# Reading a minibinder interface on an IclR-type helix-turn-helix protein

The binder covers a largely helical surface of an HTH IclR-type domain-containing protein from a Gammaproteobacteria bacterium, where leucines, isoleucines and aromatic rings lie among polar side chains. The structures and binding effects described here are computed, so they would need confirming by experiment.

Target: MSINEMNKKYNSIEKCLYILSCFSTENSSMSLDEISEKTNFNITTTYRNLQTLIDFGYISRRMDRKYCIGPSFVYLSAVANKDLELSQV

Starting binder, 64 residues: MKEEYKKTYEDFMKKHPEREEIMENLAKLLTEYGGIPADNKEAIYIAQGHIIYDLIKKAEKENQ

Predicted structure:
Amino acid sequence: MSINEMNKKYNSIEKCLYILSCFSTENSSMSLDEISEKTNFNITTTYRNLQTLIDFGYISRRMDRKYCIGPSFVYLSAVANKDLELSQV
Amino acid sequence: MKEEYKKTYEDFMKKHPEREEIMENLAKLLTEYGGIPADNKEAIYIAQGHIIYDLIKKAEKENQ
């Protein structure tokens, strides 16, 4: 499927989710170019969706300019236990 | 809020059943990076819905 076909197939929400799905413990950091190649989204689309994910903390950019999974994934586990934590206060 | 996130997950999967692979990979991230136990399916669904909810709200704000 071509880059243009991939861009049309997914809306912005799905593009963000698809970018996240490329990460794993075996492939935990990637450059902009590597993510673009893996998703088949163009560079501009990849960058824009990465910025959205960074804004929520789902992705972090390392000092070496690679991207990795961000701290909000840990926060989601804490939110799942929010009622327990609040009841202890 | 947990109910709202769970509803968000359910609505997304109902409208986009072809995205099962993407959501399966997201569940792996939630387990591996988020520390949610793999057998706590409800917490995983709520967390998946939370991520989708955030992205929906961002997209709605951009269309204003």

Each trial is compared with the reference, meaning the best design so far. Substitutions are always in the binder.

## The central hydrophobic patch

Trial 1 combines L26F and L55M. Binder Leu26 touches target Leu20 and Phe73, while binder Leu55 rests on target Ile13, Cys16, Leu17 and Phe56. In this variant, predicted binding is much weaker than in the reference. The new phenylalanine keeps both partners, but the methionine misses Phe56, and binder Ile51 loses target Phe73 and Leu76. Changing these side-chain shapes probably disturbs neighbouring packing.

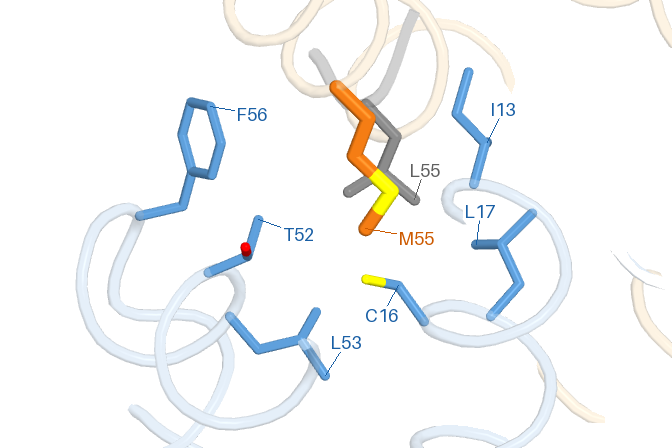
L55M beside target Ile13, Cys16, Leu17 and Phe56, with the old side chain gray, the new one orange and target residues blue. In every panel, a dashed line is a polar contact in that particular model; only those that persist from model to model count as bonds in the text.

Trial 2 pairs L26F with Y33W, replacing a helix 2 tyrosine that lies against target Ile69. The modelled binder holds on far more loosely. The tryptophan adds target Thr25, but the phenylalanine trades target Phe73 for Leu17, and binder Leu29 loses target Phe23. Two enlarged side chains may crowd this helix; L26F is a shared suspect, though never tested alone.

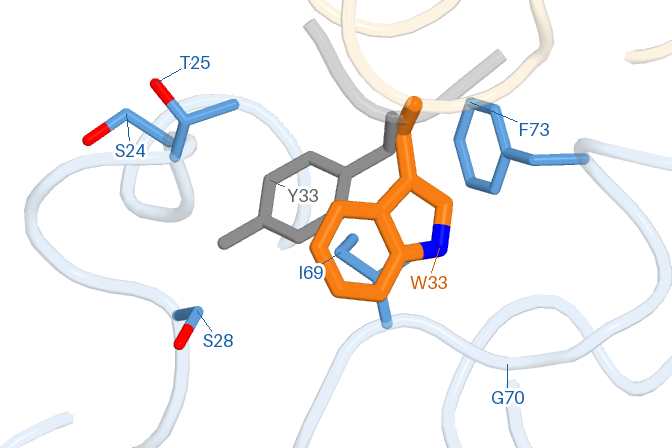
Y33W near target Thr25, Ile69 and Phe73.

Trial 3 makes K2Q and A59F. Binder Lys2 grazes target Val79 and Asp83, and binder Ala59 touches target Ile13. The predicted effect is that binding stays about the same, and the reference is kept. The glutamine hydrogen-bonds to the Val79 backbone and the phenylalanine adds target Ser12 and Cys16. Loss of the salt bridge from binder Lys58 to target Asp55 may offset those gains.

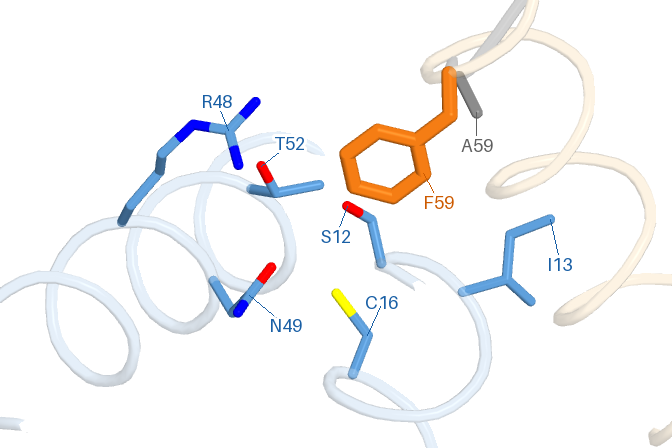
A59F beside target Ser12, Ile13 and Cys16.

Trial 4 brings M23A, I51M and A59G. The binder's Met23 brushes target Leu17, its Ile51 meets target Tyr58, Phe73 and Leu76, and its Ala59 meets target Ile13. These substitutions render the binder much less potent in the prediction. The new methionine adds target Leu20, but positions 23 and 59 lose contact, and binder Leu26 shifts from Phe73 to Leu17. Glycine may also destabilize helix 3.

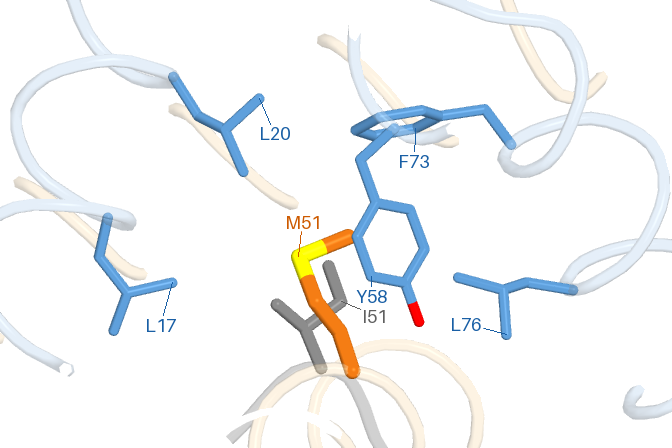
I51M among target Leu20, Tyr58, Phe73 and Leu76.

Trial 5 tries M23K and H50M, changing the methionine near target Leu17 and a histidine on target Leu76. On this prediction, binding would be weaker. Binder Met50 adds target Val79, but Lys23 finds no steady partner, and binder Leu26 exchanges target Leu20 and Phe73 for Leu17. A charge beside this nonpolar patch plausibly unsettles it.

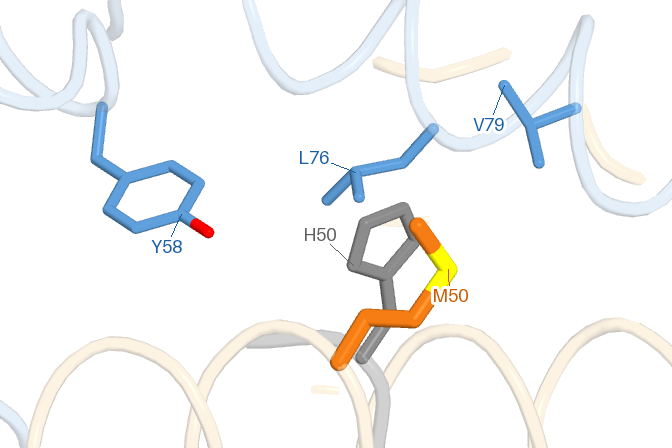
H50M near target Tyr58, Leu76 and Val79.

## Around the patch

Trial 6 combines I22Y and D54I. Binder Ile22 sits on target Leu17 and Tyr18; binder Asp54 touches target Phe56 and hydrogen-bonds to target Tyr58. Modelling suggests far poorer binding. The new tyrosine also reaches target Glu14, but binder His16 loses its hydrogen bond to that glutamate. Isoleucine keeps Phe56 yet cannot hydrogen-bond to Tyr58, so lost polar pairing is a likely cost.

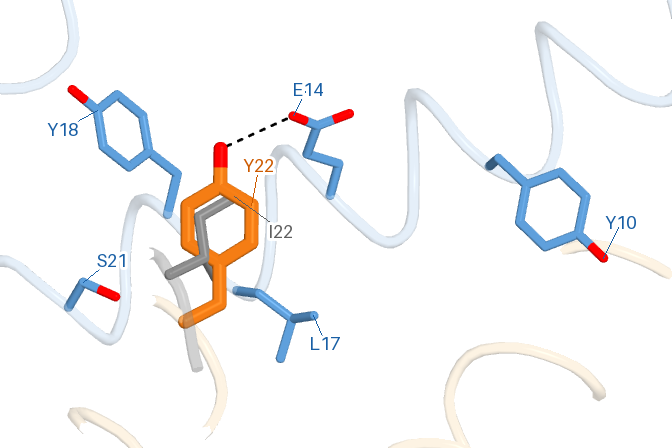
I22Y beside target Glu14, Leu17 and Tyr18.

Trial 7 makes I36S and A43F. The binder's loop residue Ile36 lies on target Ser77, and its Ala43 hardly reaches target Ala80. This variant's computed grip is much weaker. The serine barely meets Ser77, while the phenylalanine covers target Leu76, Ser77 and Ala80. Elsewhere, binder Leu26 loses target Leu20 and binder Leu55 loses target Phe56, suggesting that the ring props the binder away from the central patch.

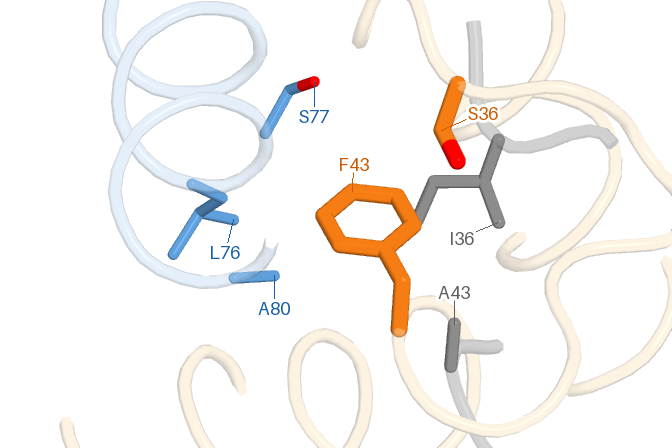
A43F and I36S near target Leu76, Ser77 and Ala80.

## Charged and polar edges

Trial 8 introduces R19K, E32A and I44L. Binder Arg19 forms a salt bridge with target Glu14, touches target Tyr10 and hydrogen-bonds to the target's Lys9 backbone. Binder Glu32 touches target Thr25, and binder Ile44 has no steady partner. The binder is predicted to hold on more tightly, and all three substitutions enter the reference.

Contacts do not explain this: the lysine only rests against Glu14, the alanine grazes Thr25, and the leucine stays clear of the target. Alanine and leucine both favor helices, which might help the fold, but no single substitution can be credited.

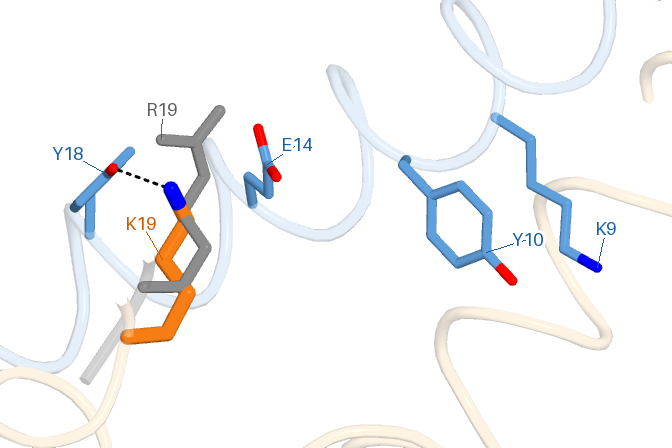
R19K near target Lys9, Tyr10 and Glu14.

Trial 9 pairs K2A with the reversion K19R. In the new reference, binder Lys2 hydrogen-bonds to the target's Val79 backbone and touches its Ala80, Asp83 and Leu84; binder Lys19 touches target Glu14. The predicted effect is weaker binding. Arginine restores the salt bridge, but alanine retains only Asp83. Losing the long side chain at position 2 may be the cost, though the reversion could contribute.

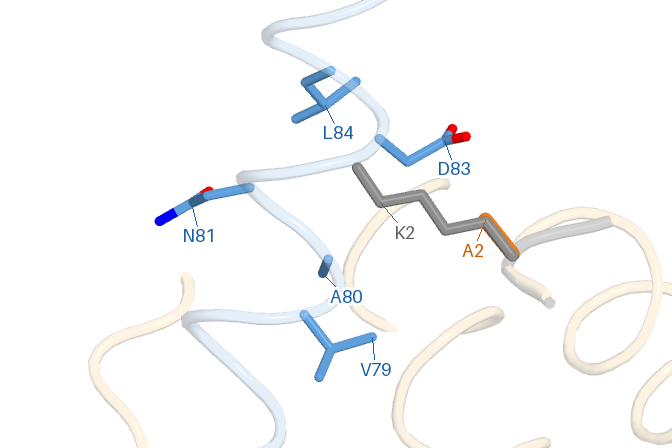
K2A near target Val79, Ala80, Asp83 and Leu84.

Trial 10 makes K58V and E60G in helix 3. Binder Lys58 lies on target Phe56, and binder Glu60 forms a salt bridge with target Lys9. The pair renders the modelled binder much less potent. Valine keeps Phe56 and adds target Thr52, but glycine loses the bridge. Both are poorer helix formers, which may compound that loss.

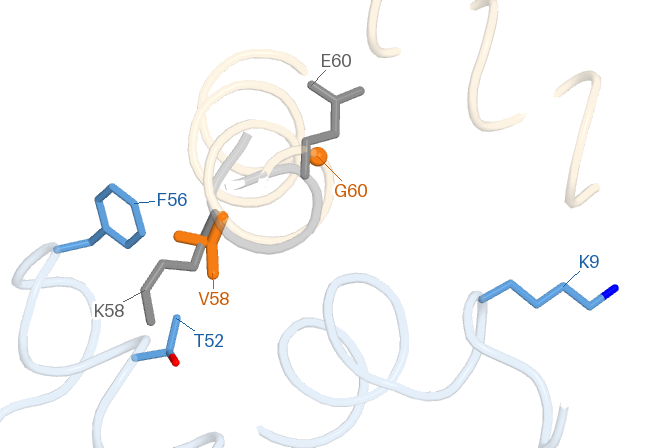
K58V and E60G near target Lys9, Thr52 and Phe56.

## The face of helix 2

Trial 11 combines N25S and L29F. Binder Asn25 touches target Ser21, while binder Leu29 nestles among target Leu20, Phe23, Ile69 and Phe73. On this prediction, binding would be far weaker. The serine keeps Ser21, but the phenylalanine retains only Phe23, and binder Leu30 and Ile52 lose target Leu76 and Leu17 respectively. The ring seems too bulky for the leucine's niche.

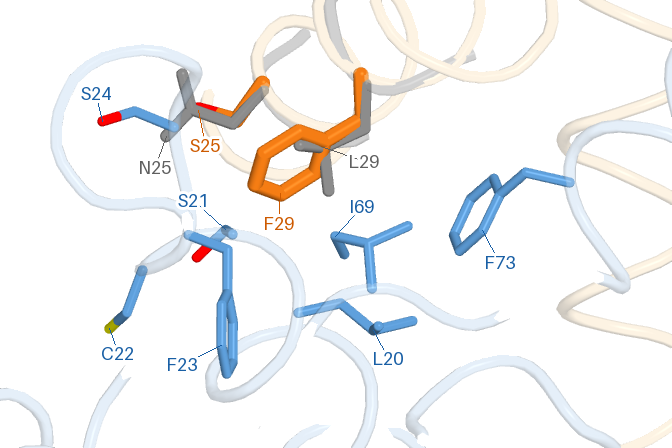
L29F and N25S near target Leu20, Ser21, Phe23, Ile69 and Phe73.

Trial 12 tries L30E and E60D. Binder Leu30 contacts target Phe73 and Leu76, and binder Glu60 pairs with target Lys9. The calculation predicts poorer binding. The new glutamate keeps only Phe73, placing a charge against a nonpolar surface. Aspartate preserves the charge at position 60 but appears too short to reach Lys9.

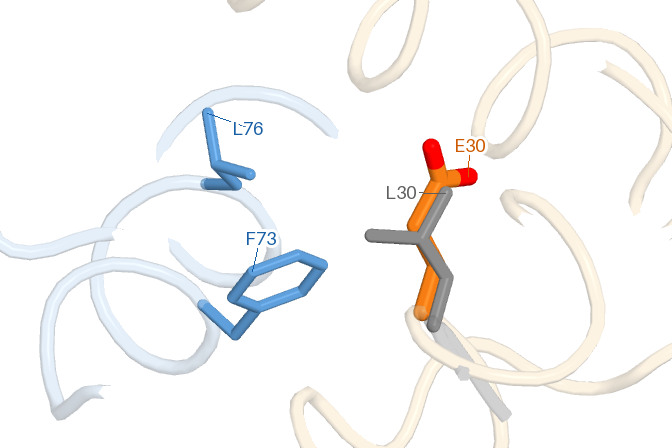
L30E beside target Phe73 and Leu76.

Trial 13 brings Y33N, G34N and E60K. Binder Tyr33 now touches target Ile69 and Phe73 and hydrogen-bonds to the target's Ser24 backbone. The binder's Gly34 backbone hydrogen-bonds to target Ser77, and its Glu60 pairs with target Lys9. In this variant, predicted binding is much weaker. Binder Asn34 hydrogen-bonds to Ser77 and the Phe73 backbone, but Asn33 scarcely reaches Ile69 and Lys60 has no partner. The lost ring and salt bridge probably outweigh the added hydrogen bond.

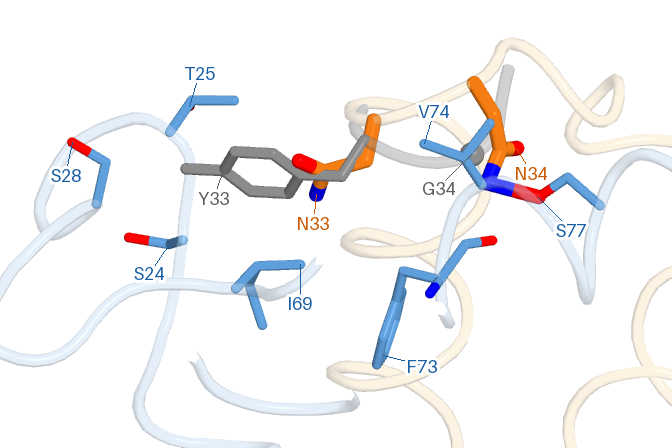
G34N and Y33N near target Ser24, Ile69, Phe73 and Ser77.

## The rim of the site

Trial 14 makes H16Y and E60Y. Binder His16 now only skims target Tyr10 and Glu14, while binder Glu60 bridges to target Lys9. The modelled binder holds on more loosely. Neither tyrosine gains a firm contact, and binder Lys2 loses target Asp83. The missing salt bridge is again a plausible cause.

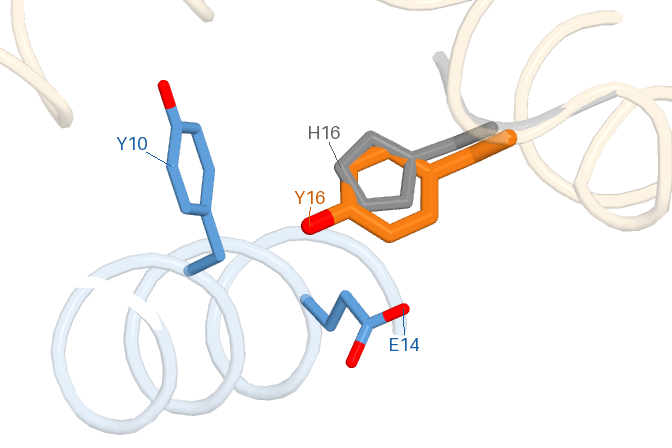
H16Y near target Tyr10 and Glu14.

Trial 15 pairs A43W with K58Q. Binder Ala43 grazes target Ala80 and Asn81, and binder Lys58 touches target Phe56. Binding is predicted to get weaker. Glutamine keeps Phe56, and tryptophan spreads over target Ser77, Ala80, Asn81 and Leu84, hydrogen-bonding to the Ser77 backbone. However, binder Leu30 loses target Leu76 and binder Leu55 loses Phe56. As with A43F, bulk here may cost central packing.

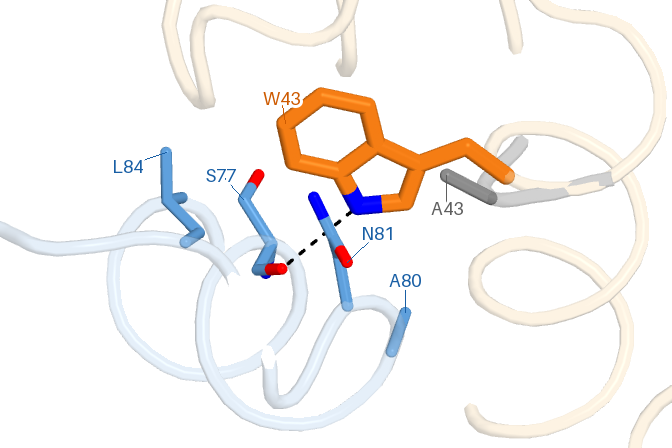
A43W beside target Ser77, Ala80, Asn81 and Leu84.

## Helix 2 over the target's Leu20 and Ser21

Trial 16 combines N25R and L26I. Binder Asn25 touches target Ser21, and binder Leu26 touches target Leu20 and Phe73. The substitutions render the binder more potent in the prediction, and both join the reference. Arginine keeps Ser21, while isoleucine gives up Phe73 to lie on target Leu17, Leu20 and Ser21. Binder Met23 settles onto Leu17, although binder Leu29 loses Leu20 and Tyr33 loses its hydrogen bond. Isoleucine may fit this target helix better, but its effect cannot be separated from the arginine's.

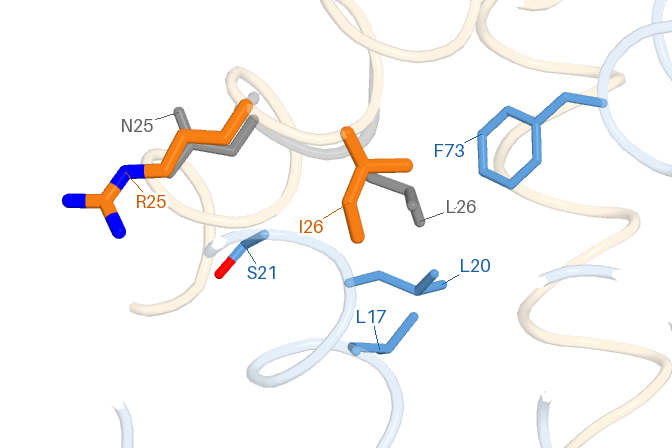
L26I and N25R near target Leu17, Leu20, Ser21 and Phe73.

## What this target wants

The best design carries R19K, N25R, L26I, E32A and I44L. It has a confidently modelled interface and is predicted to bind far better than the start.

Final binder: MKEEYKKTYEDFMKKHPEKEEIMERIAKLLTAYGGIPADNKEALYIAQGHIIYDLIKKAEKENQ

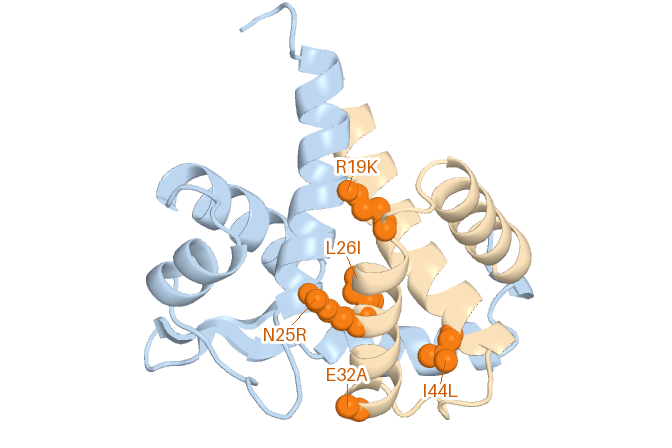
The final complex, with the target pale blue, the binder pale orange and side chains that differ from the start as orange spheres.

The predictions favor medium-sized aliphatic side chains at the binder's centre: Ile22, Ile26, Leu29, Leu30, Ile51 and Leu55, supported by Met23. Together they cover the target's Ile13, Leu17, Leu20, Phe56, Ile69, Phe73 and Leu76.

Around that centre, they favor keeping binder Tyr33 and Ile36, a long polar side chain at position 2, and Asp54 to hydrogen-bond with target Tyr58. Binder Glu60 also looks worth keeping, although its salt bridge to target Lys9 is not evident in the final model.

They disfavor rings at binder positions 22, 26, 29 and 43, charges at 23 and 30, and glycine near the end of helix 3. Because substitutions always came in groups, these preferences remain inferences. Above all, the predictions favor preserving central packing over collecting extra contacts at the rim.